Client: What is the target, and where does the binder sit on it?

Consultant: It is a LysR-type helix-turn-helix domain protein from an unclassified Acinetobacter. The binder, a nanobody, covers a site made of helices and short strands. All structures and changes in binding here are computed, not measured.

Client: The target sequence is: MDRNLQFLAPLNGINEKRLRYFYTVMMFGSMRKAADILNIEQSAMSRQIQLFESELKINLFKRKGRHIIPTEAAYLVLEYFKENKNRENELFDSLT

The starting nanobody, numbered sequentially along its chain, is: EVQLVESGGGLVQAGGSLRLSCVASGITLKNDALAWYRQPPGNERDWVATILNSIIGYADSVKGRFTVSRDNAKNTLYLQMNSLEPEDTATYYCWDVDNTIWGQGTLVTVSS

The two are predicted to dock like this:
């Protein structure tokens, strides 16, 4: 995370960089494809997902060889993200 | 009510082609991240392809053979499957990632 952005992080505490990485893995079903999309190394992507899992104290993915399989918790996190994005959109629509 | 409905599956010989459709109602697919997954018999769902605006990704096993696209006017996601192999036999699901909604699935069987 950019050092200057840490002071702007939401006080309610989900790490937005890691959430974006998680979301990209959910979108593309693959650590490798998500890393390619975000132009980072696959090992960096995997590490960021592991850190996100540790931060939340849950498993987001199961791994079988090259396959990743989202857990029930992964879908709950994704729904939380969708609801927050919708609330942001509603706010900005009201301001315009 | 929000629904995704897949169609276009069936029995096809190896080397053949199928085009799957996924029609949305109750939501608009435009600008959503949309994916195809497949579940081979007795196995977990595997990612096949994703489309988000101009960004498209494919699983290695289908790259060069499958093409994902969408028609926003018809609110429909497509999967064109060419050069089908018996290993492509699966139930194919469409998924709207942003709305966390799955379709019911359409069965594709590829015979040798």
């Amino acid at each position: 995370m950019d050092r200057n952005l840490q002071f702007l992080a939401p006080l309610n505490g989900i790490n937005e960089k890691r959430l974006r990485y998680f979301y990209t893995v959910m979108m593309f079903g693959s650590m490798r494809k998500a890393a390619d999309i975000l132009n980072i190394e696959q090992s960096a992507m995997s590490r960021q997902i592991q850190l996100f899992e540790s931060e939340l104290k849950i498993n987001l993915f199961k791994r079988k060889g090259r396959h990743i399989i989202p857990t029930e918790a992964a879908y709950l996190v994704l729904e939380y993200f969708k609801e927050n994005k919708n609330r942001e959109n509603e706010l900005f629509d009201s301001l315009t | 009510e929000v629904q995704l409905v897949e169609s276009g599956g069936g029995l096809v010989q190896a080397g053949g082609s199928l085009r799957l459709s996924c029609v949305a109602s109750g939501i608009t697919l435009k600008n959503d991240a949309l994916a195809w997954y497949r579940q081979p018999p007795g196995n977990e769902r595997d990612w096949v392809a994703t489309i988000l605006n101009s960004i498209i990704g494919y699983a290695d096993s289908v790259k060069g053979r499958f093409t994902v696209s969408r028609d926003n006017a018809k609110n429909t996601l497509y999967l064109q499957m060419n050069s089908l192999e018996p290993e492509d036999t699966a139930t194919y699901y469409c998924w709207d990632v942003d709305n966390t909604i799955w379709g019911q699935g359409t069965l594709v069987t590829v015979s040798s």

For the first trial, how do you rate Thr100Ser as a change to binding?

Consultant: Harmful, most likely. Thr100 in the binder's CDR3 rests against target Leu78 and hydrogen-bonds to Glu79. Serine keeps the hydroxyl but lacks the methyl, and no reliable complex emerges, which suggests that nonpolar bulk matters here. The starting design remains the baseline.

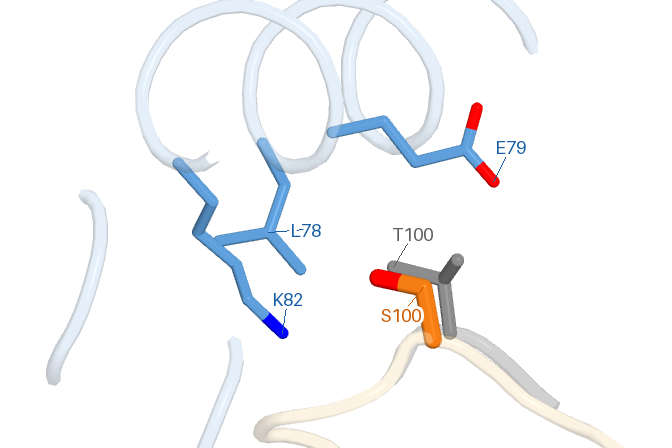
Thr100Ser beside target Leu78, Glu79 and Lys82, with the old side chain gray, the new one orange and target residues blue. Here and below, any dashes link polar atoms that lie close in one sampled model; the text goes by what most predictions agree on, which may be fewer bonds.

Client: Does Thr50Ile gain or lose affinity?

Consultant: It loses a great deal of predicted affinity. Thr50 in CDR2 hydrogen-bonds to the backbone of target Met27 and lies against Met27 and Phe28. Isoleucine has no hydroxyl to make that bond, which may be why its placement becomes uncertain.

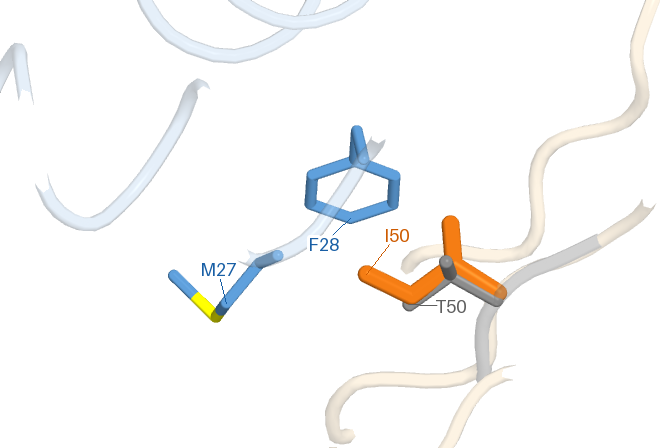
Thr50Ile laid onto the earlier design's pose, with target Met27 and Phe28.

Client: Is Gly57Tyr worse at binding than the baseline?

Consultant: No, it is predicted to be better. Gly57 in CDR2 only grazes target Phe28, whereas tyrosine lays its ring against Phe28 and Ile37, plausibly covering exposed hydrophobic surface. Elsewhere, binder Ile55 loses contact with Phe28, while binder Arg45 gains contact with target Tyr75. Tyr57 joins the baseline.

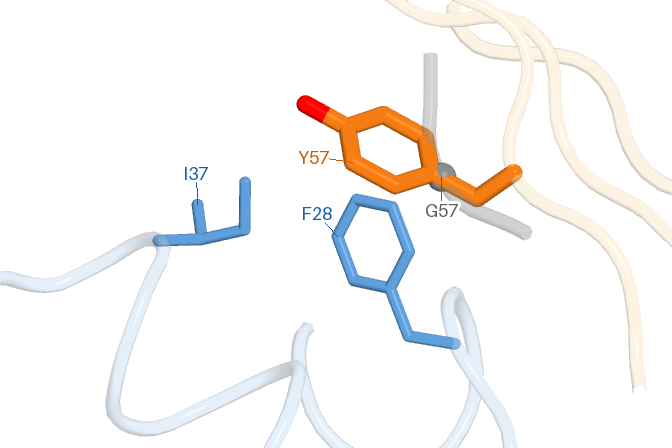
Gly57Tyr with target Phe28 and Ile37.

Client: How would you rate Trp95Phe?

Consultant: Very harmful, most likely. Trp95, at the base of CDR3, nestles against target Met26, Met27 and Leu78. Phenylalanine is also aromatic, but yields no dependable binding mode. Its smaller ring probably cannot span that hydrophobic patch.

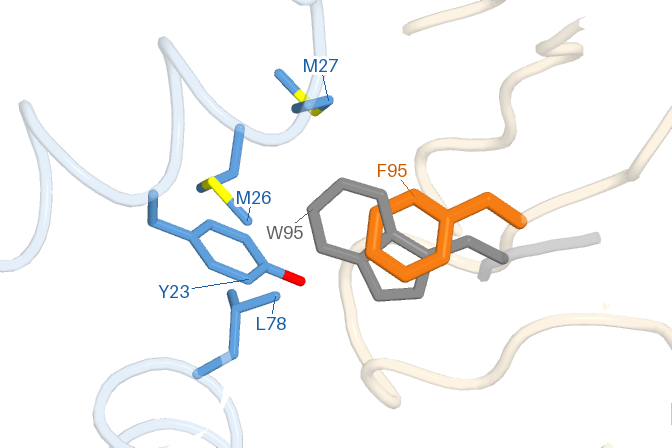
Trp95Phe with target Tyr23, Met26, Met27 and Leu78.

Client: Does affinity rise or fall with Asp98Trp?

Consultant: It is predicted to fall. Asp98 in CDR3 merely brushes target Lys85. Tryptophan reaches target Met27, and binder Thr100 gains contact with target Tyr23. These added contacts don't explain the loss, though the large ring may be awkward for the loop to accommodate.

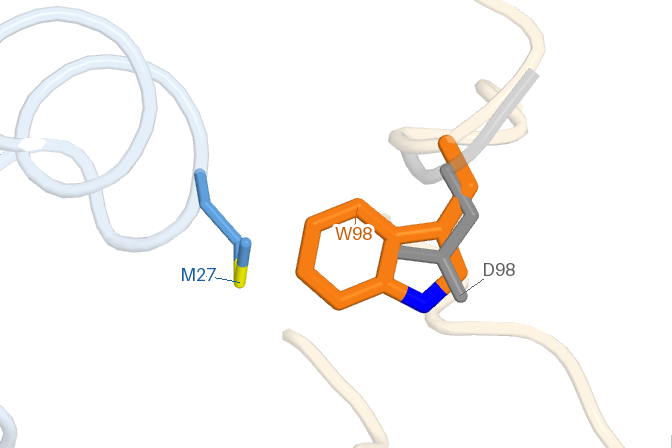
Asp98Trp with target Met27.

Client: Does Leu52Ile bind less well than the baseline?

Consultant: Yes, far less well in the prediction. Leu52 in CDR2 leans on target Phe28, and the isoleucine variant has no trustworthy placement. The two residues are equal in size, so branching closer to the backbone presumably spoils the fit.

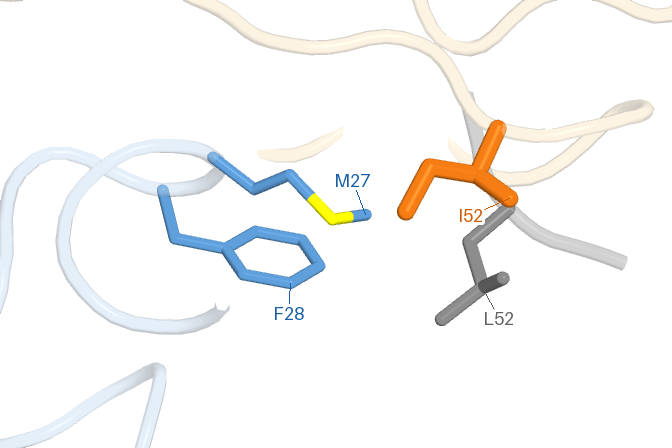
Leu52Ile with target Met27 and Phe28.

Client: What is your rating of Val97Pro?

Consultant: Strongly harmful, most likely. Val97 in CDR3 sits against target Met27, and with proline the complex is poorly defined. Proline restricts the backbone and removes its amide hydrogen, either of which could disturb the loop.

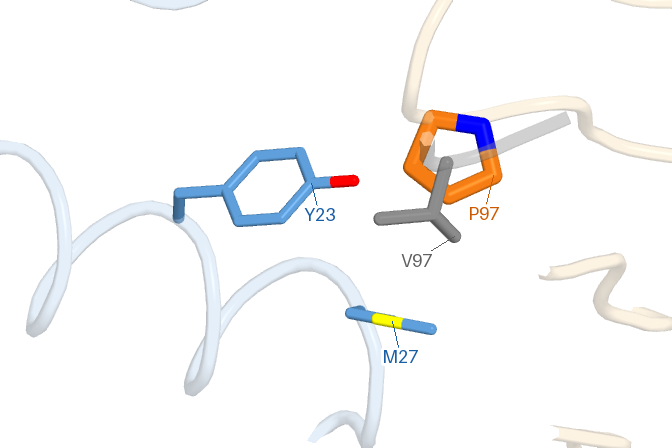
Val97Pro with target Tyr23 and Met27.

Client: Does Ala35Arg gain or lose affinity?

Consultant: It is expected to lose heavily. Ala35, at the end of CDR1, makes only glancing contact with target Met27. Arginine gives no convincing complex, perhaps because a long, charged side chain has no room beside this nonpolar surface.

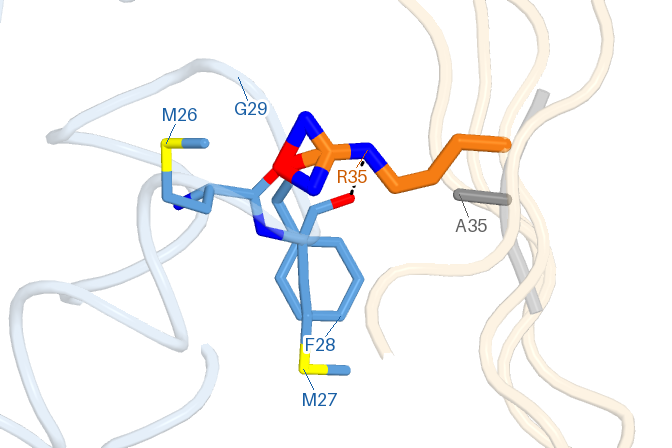
Ala35Arg with target Met26, Met27, Phe28 and Gly29.

Client: Is Tyr57Arg a poorer binder than the baseline?

Consultant: Yes, much poorer as modelled. Binder Tyr57 covers target Phe28 and Ile37, while arginine leaves the docking unresolved. It trades the ring for a positive charge near target Lys33, so length alone seems no substitute for a hydrophobic face. Tyr57 stays.

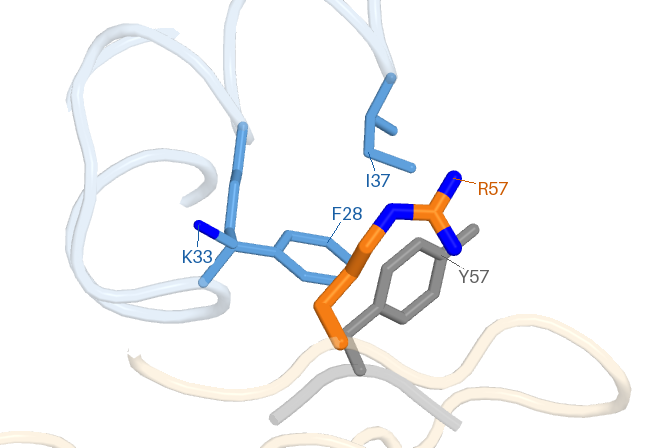
Tyr57Arg with target Phe28, Lys33 and Ile37.

Client: How do you rate Asp98Thr?

Consultant: Beneficial, most likely. Binder Asp98 hardly reaches target Lys85, and threonine makes no lasting contact with the target, so contacts don't explain the gain. A small, uncharged residue may suit CDR3 better than aspartate or bulky tryptophan. Thr98 enters the baseline alongside Tyr57.

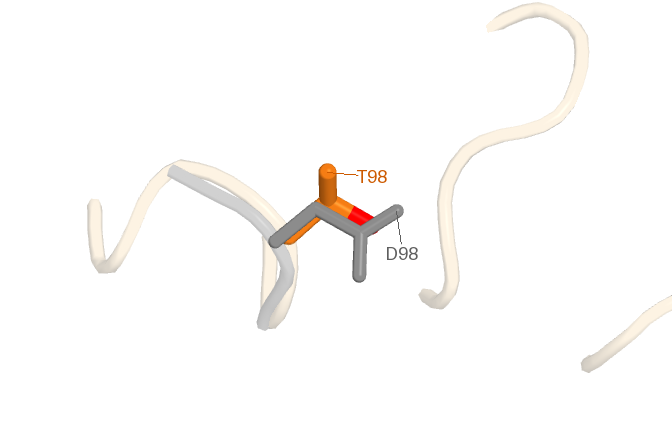
Asp98Thr, with no target residue close enough to be drawn.

Client: Which way does Thr50Asp move affinity?

Consultant: Sharply down, by prediction. Binder Thr50 bonds to the backbone of target Met27 and touches Phe28, but aspartate produces no credible arrangement. Its carboxylate cannot donate a hydrogen bond and would be costly to bury. With isoleucine also losing, the position appears to need a small, neutral donor.

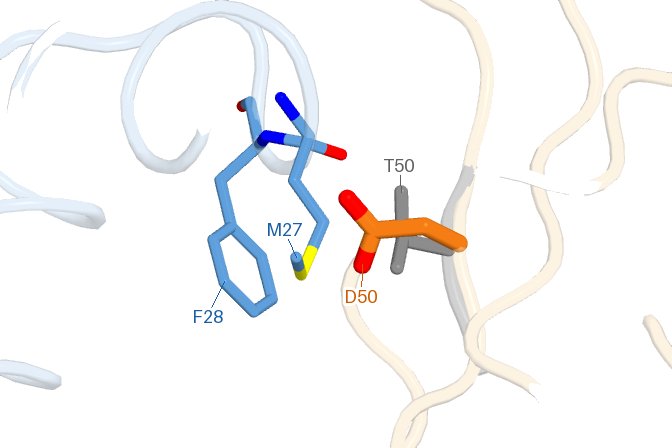
Thr50Asp laid onto the earlier design's pose, with target Met27 and Phe28.

Client: Is Tyr58Asn worse than the baseline?

Consultant: No, their predicted binding is comparable. Tyr58 in CDR2 only skims target Lys33, and asparagine does the same, so this ring seems to contribute little. The baseline keeps Tyr58.

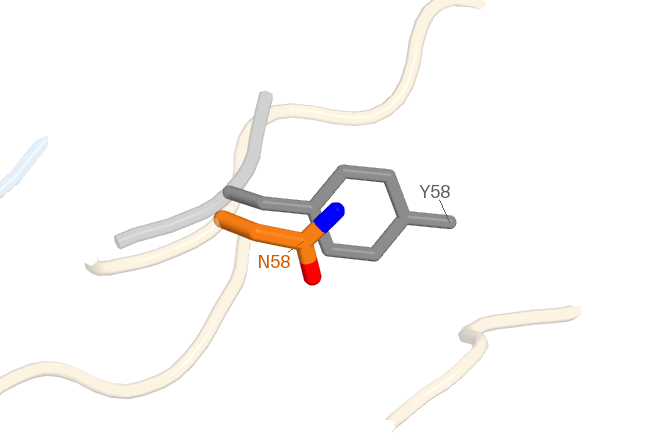
Tyr58Asn, with no target residue near enough to be shown.

Client: How would you judge Ala35Gly?

Consultant: Harmful, most likely. Neither alanine nor glycine holds a persistent target contact at binder position 35, so the cause may be internal. Glycine could loosen the nanobody's fold, where arginine would crowd its surroundings.

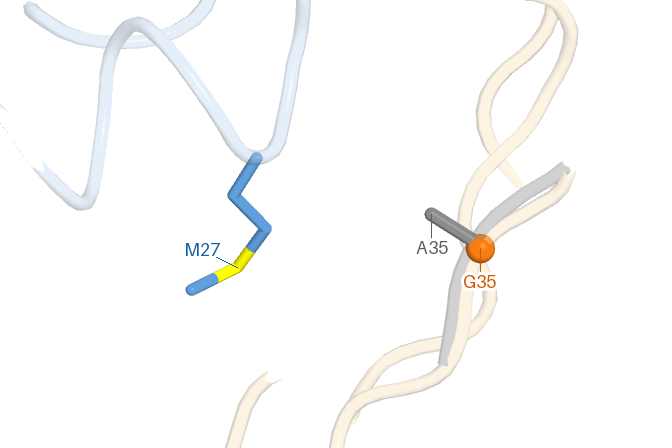
Ala35Gly with target Met27.

Client: Does Val97Ile gain or lose affinity?

Consultant: Neither; predicted affinity is about conserved. Isoleucine keeps valine's contact with target Met27, touches Tyr23 and forms a backbone hydrogen bond to it. Binder Thr100 also reaches Tyr23. The extra contacts bring no clear benefit, so either branched residue seems adequate, and Val97 stays.

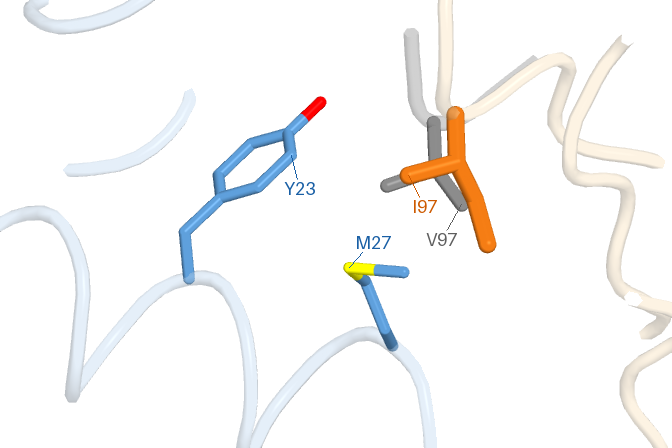
Val97Ile with target Tyr23 and Met27.

Client: With Tyr57 and Thr98 in place, is Thr50Ile worse than the baseline?

Consultant: Yes, it is again predicted to be far worse. Binder Thr50 still bonds to the target's Met27 backbone beside Phe28, and isoleucine again gives no secure placement. The gains elsewhere apparently cannot make up for the missing hydroxyl.

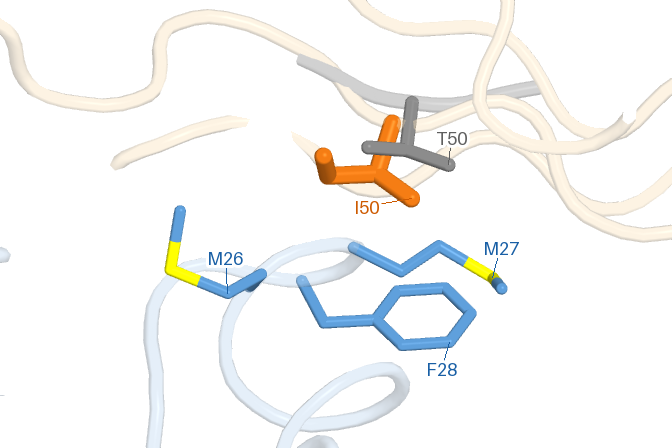
Thr50Ile laid onto the earlier design's pose, with target Met26, Met27 and Phe28.

Client: And how do you rate Val97Pro on this baseline?

Consultant: Very harmful, most likely. This time the complex is defined, and proline touches target Met27 just as valine does. That contact doesn't account for the loss, which points again toward proline's effect on the binder's backbone.

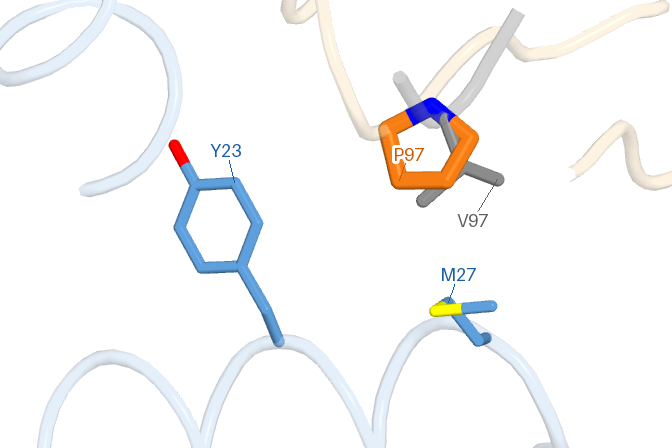
Val97Pro with target Tyr23 and Met27.

Client: Does Thr100Leu gain or lose affinity?

Consultant: It gains predicted affinity. In this baseline, binder Thr100 lies against target Lys82 and makes a backbone hydrogen bond to it. Leucine keeps both interactions and extends to target Tyr23 and Phe81. A larger nonpolar side chain plausibly suits those rings, consistent with the loss seen for serine. Leu100 is carried forward.

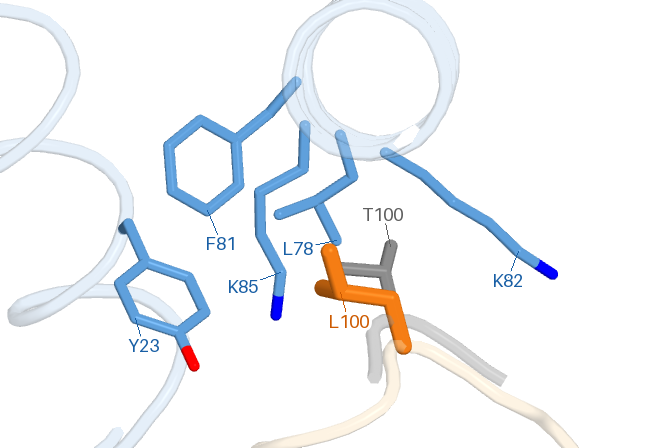
Thr100Leu with target Tyr23, Leu78, Phe81, Lys82 and Lys85.

Client: Which design is best overall?

Consultant: Gly57Tyr/Asp98Thr/Thr100Leu, which is predicted to bind far better than the starting design, with a confidently modelled interface. Its sequence is: EVQLVESGGGLVQAGGSLRLSCVASGITLKNDALAWYRQPPGNERDWVATILNSIIYYADSVKGRFTVSRDNAKNTLYLQMNSLEPEDTATYYCWDVTNLIWGQGTLVTVSS

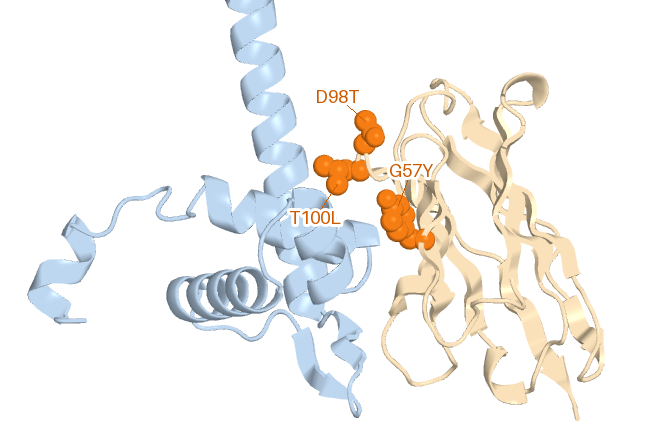
The whole final complex, with the target pale blue, the binder pale orange and side chains that differ from the start as orange spheres.

Client: What does this target want from a binder?

Consultant: The predictions favor well-fitted hydrophobic cover around target Met26, Met27 and Phe28. On the binder, that means tryptophan at 95 against Met26 and Leu78, valine or isoleucine at 97 against Met27, leucine at 52 against Phe28, and tyrosine at 57 across Phe28 and Ile37. Leucine at 100 extends the cover to Tyr23 and Phe81, while threonine at 50 supplies a hydrogen bond to the Met27 backbone.

The modelled interface also draws on the binder's framework, though no trial tests these positions. Tyr37 bonds to the target's Met26 backbone, Trp47 meets Phe28, and Arg45 and Trp102 meet Tyr75. Asn43, Glu44 and Asp46 make polar contacts with target Lys64, Lys62 and His67, respectively.

At binder positions with little direct contact, the predictions favor alanine at 35 and threonine at 98, and tolerate asparagine at 58. They disfavor charge at 50 or 57, arginine or glycine at 35, proline at 97 and tryptophan at 98. They also warn against assuming that similar residues are interchangeable here: isoleucine at 50 or 52, phenylalanine at 95 and serine at 100 are all expected to weaken binding.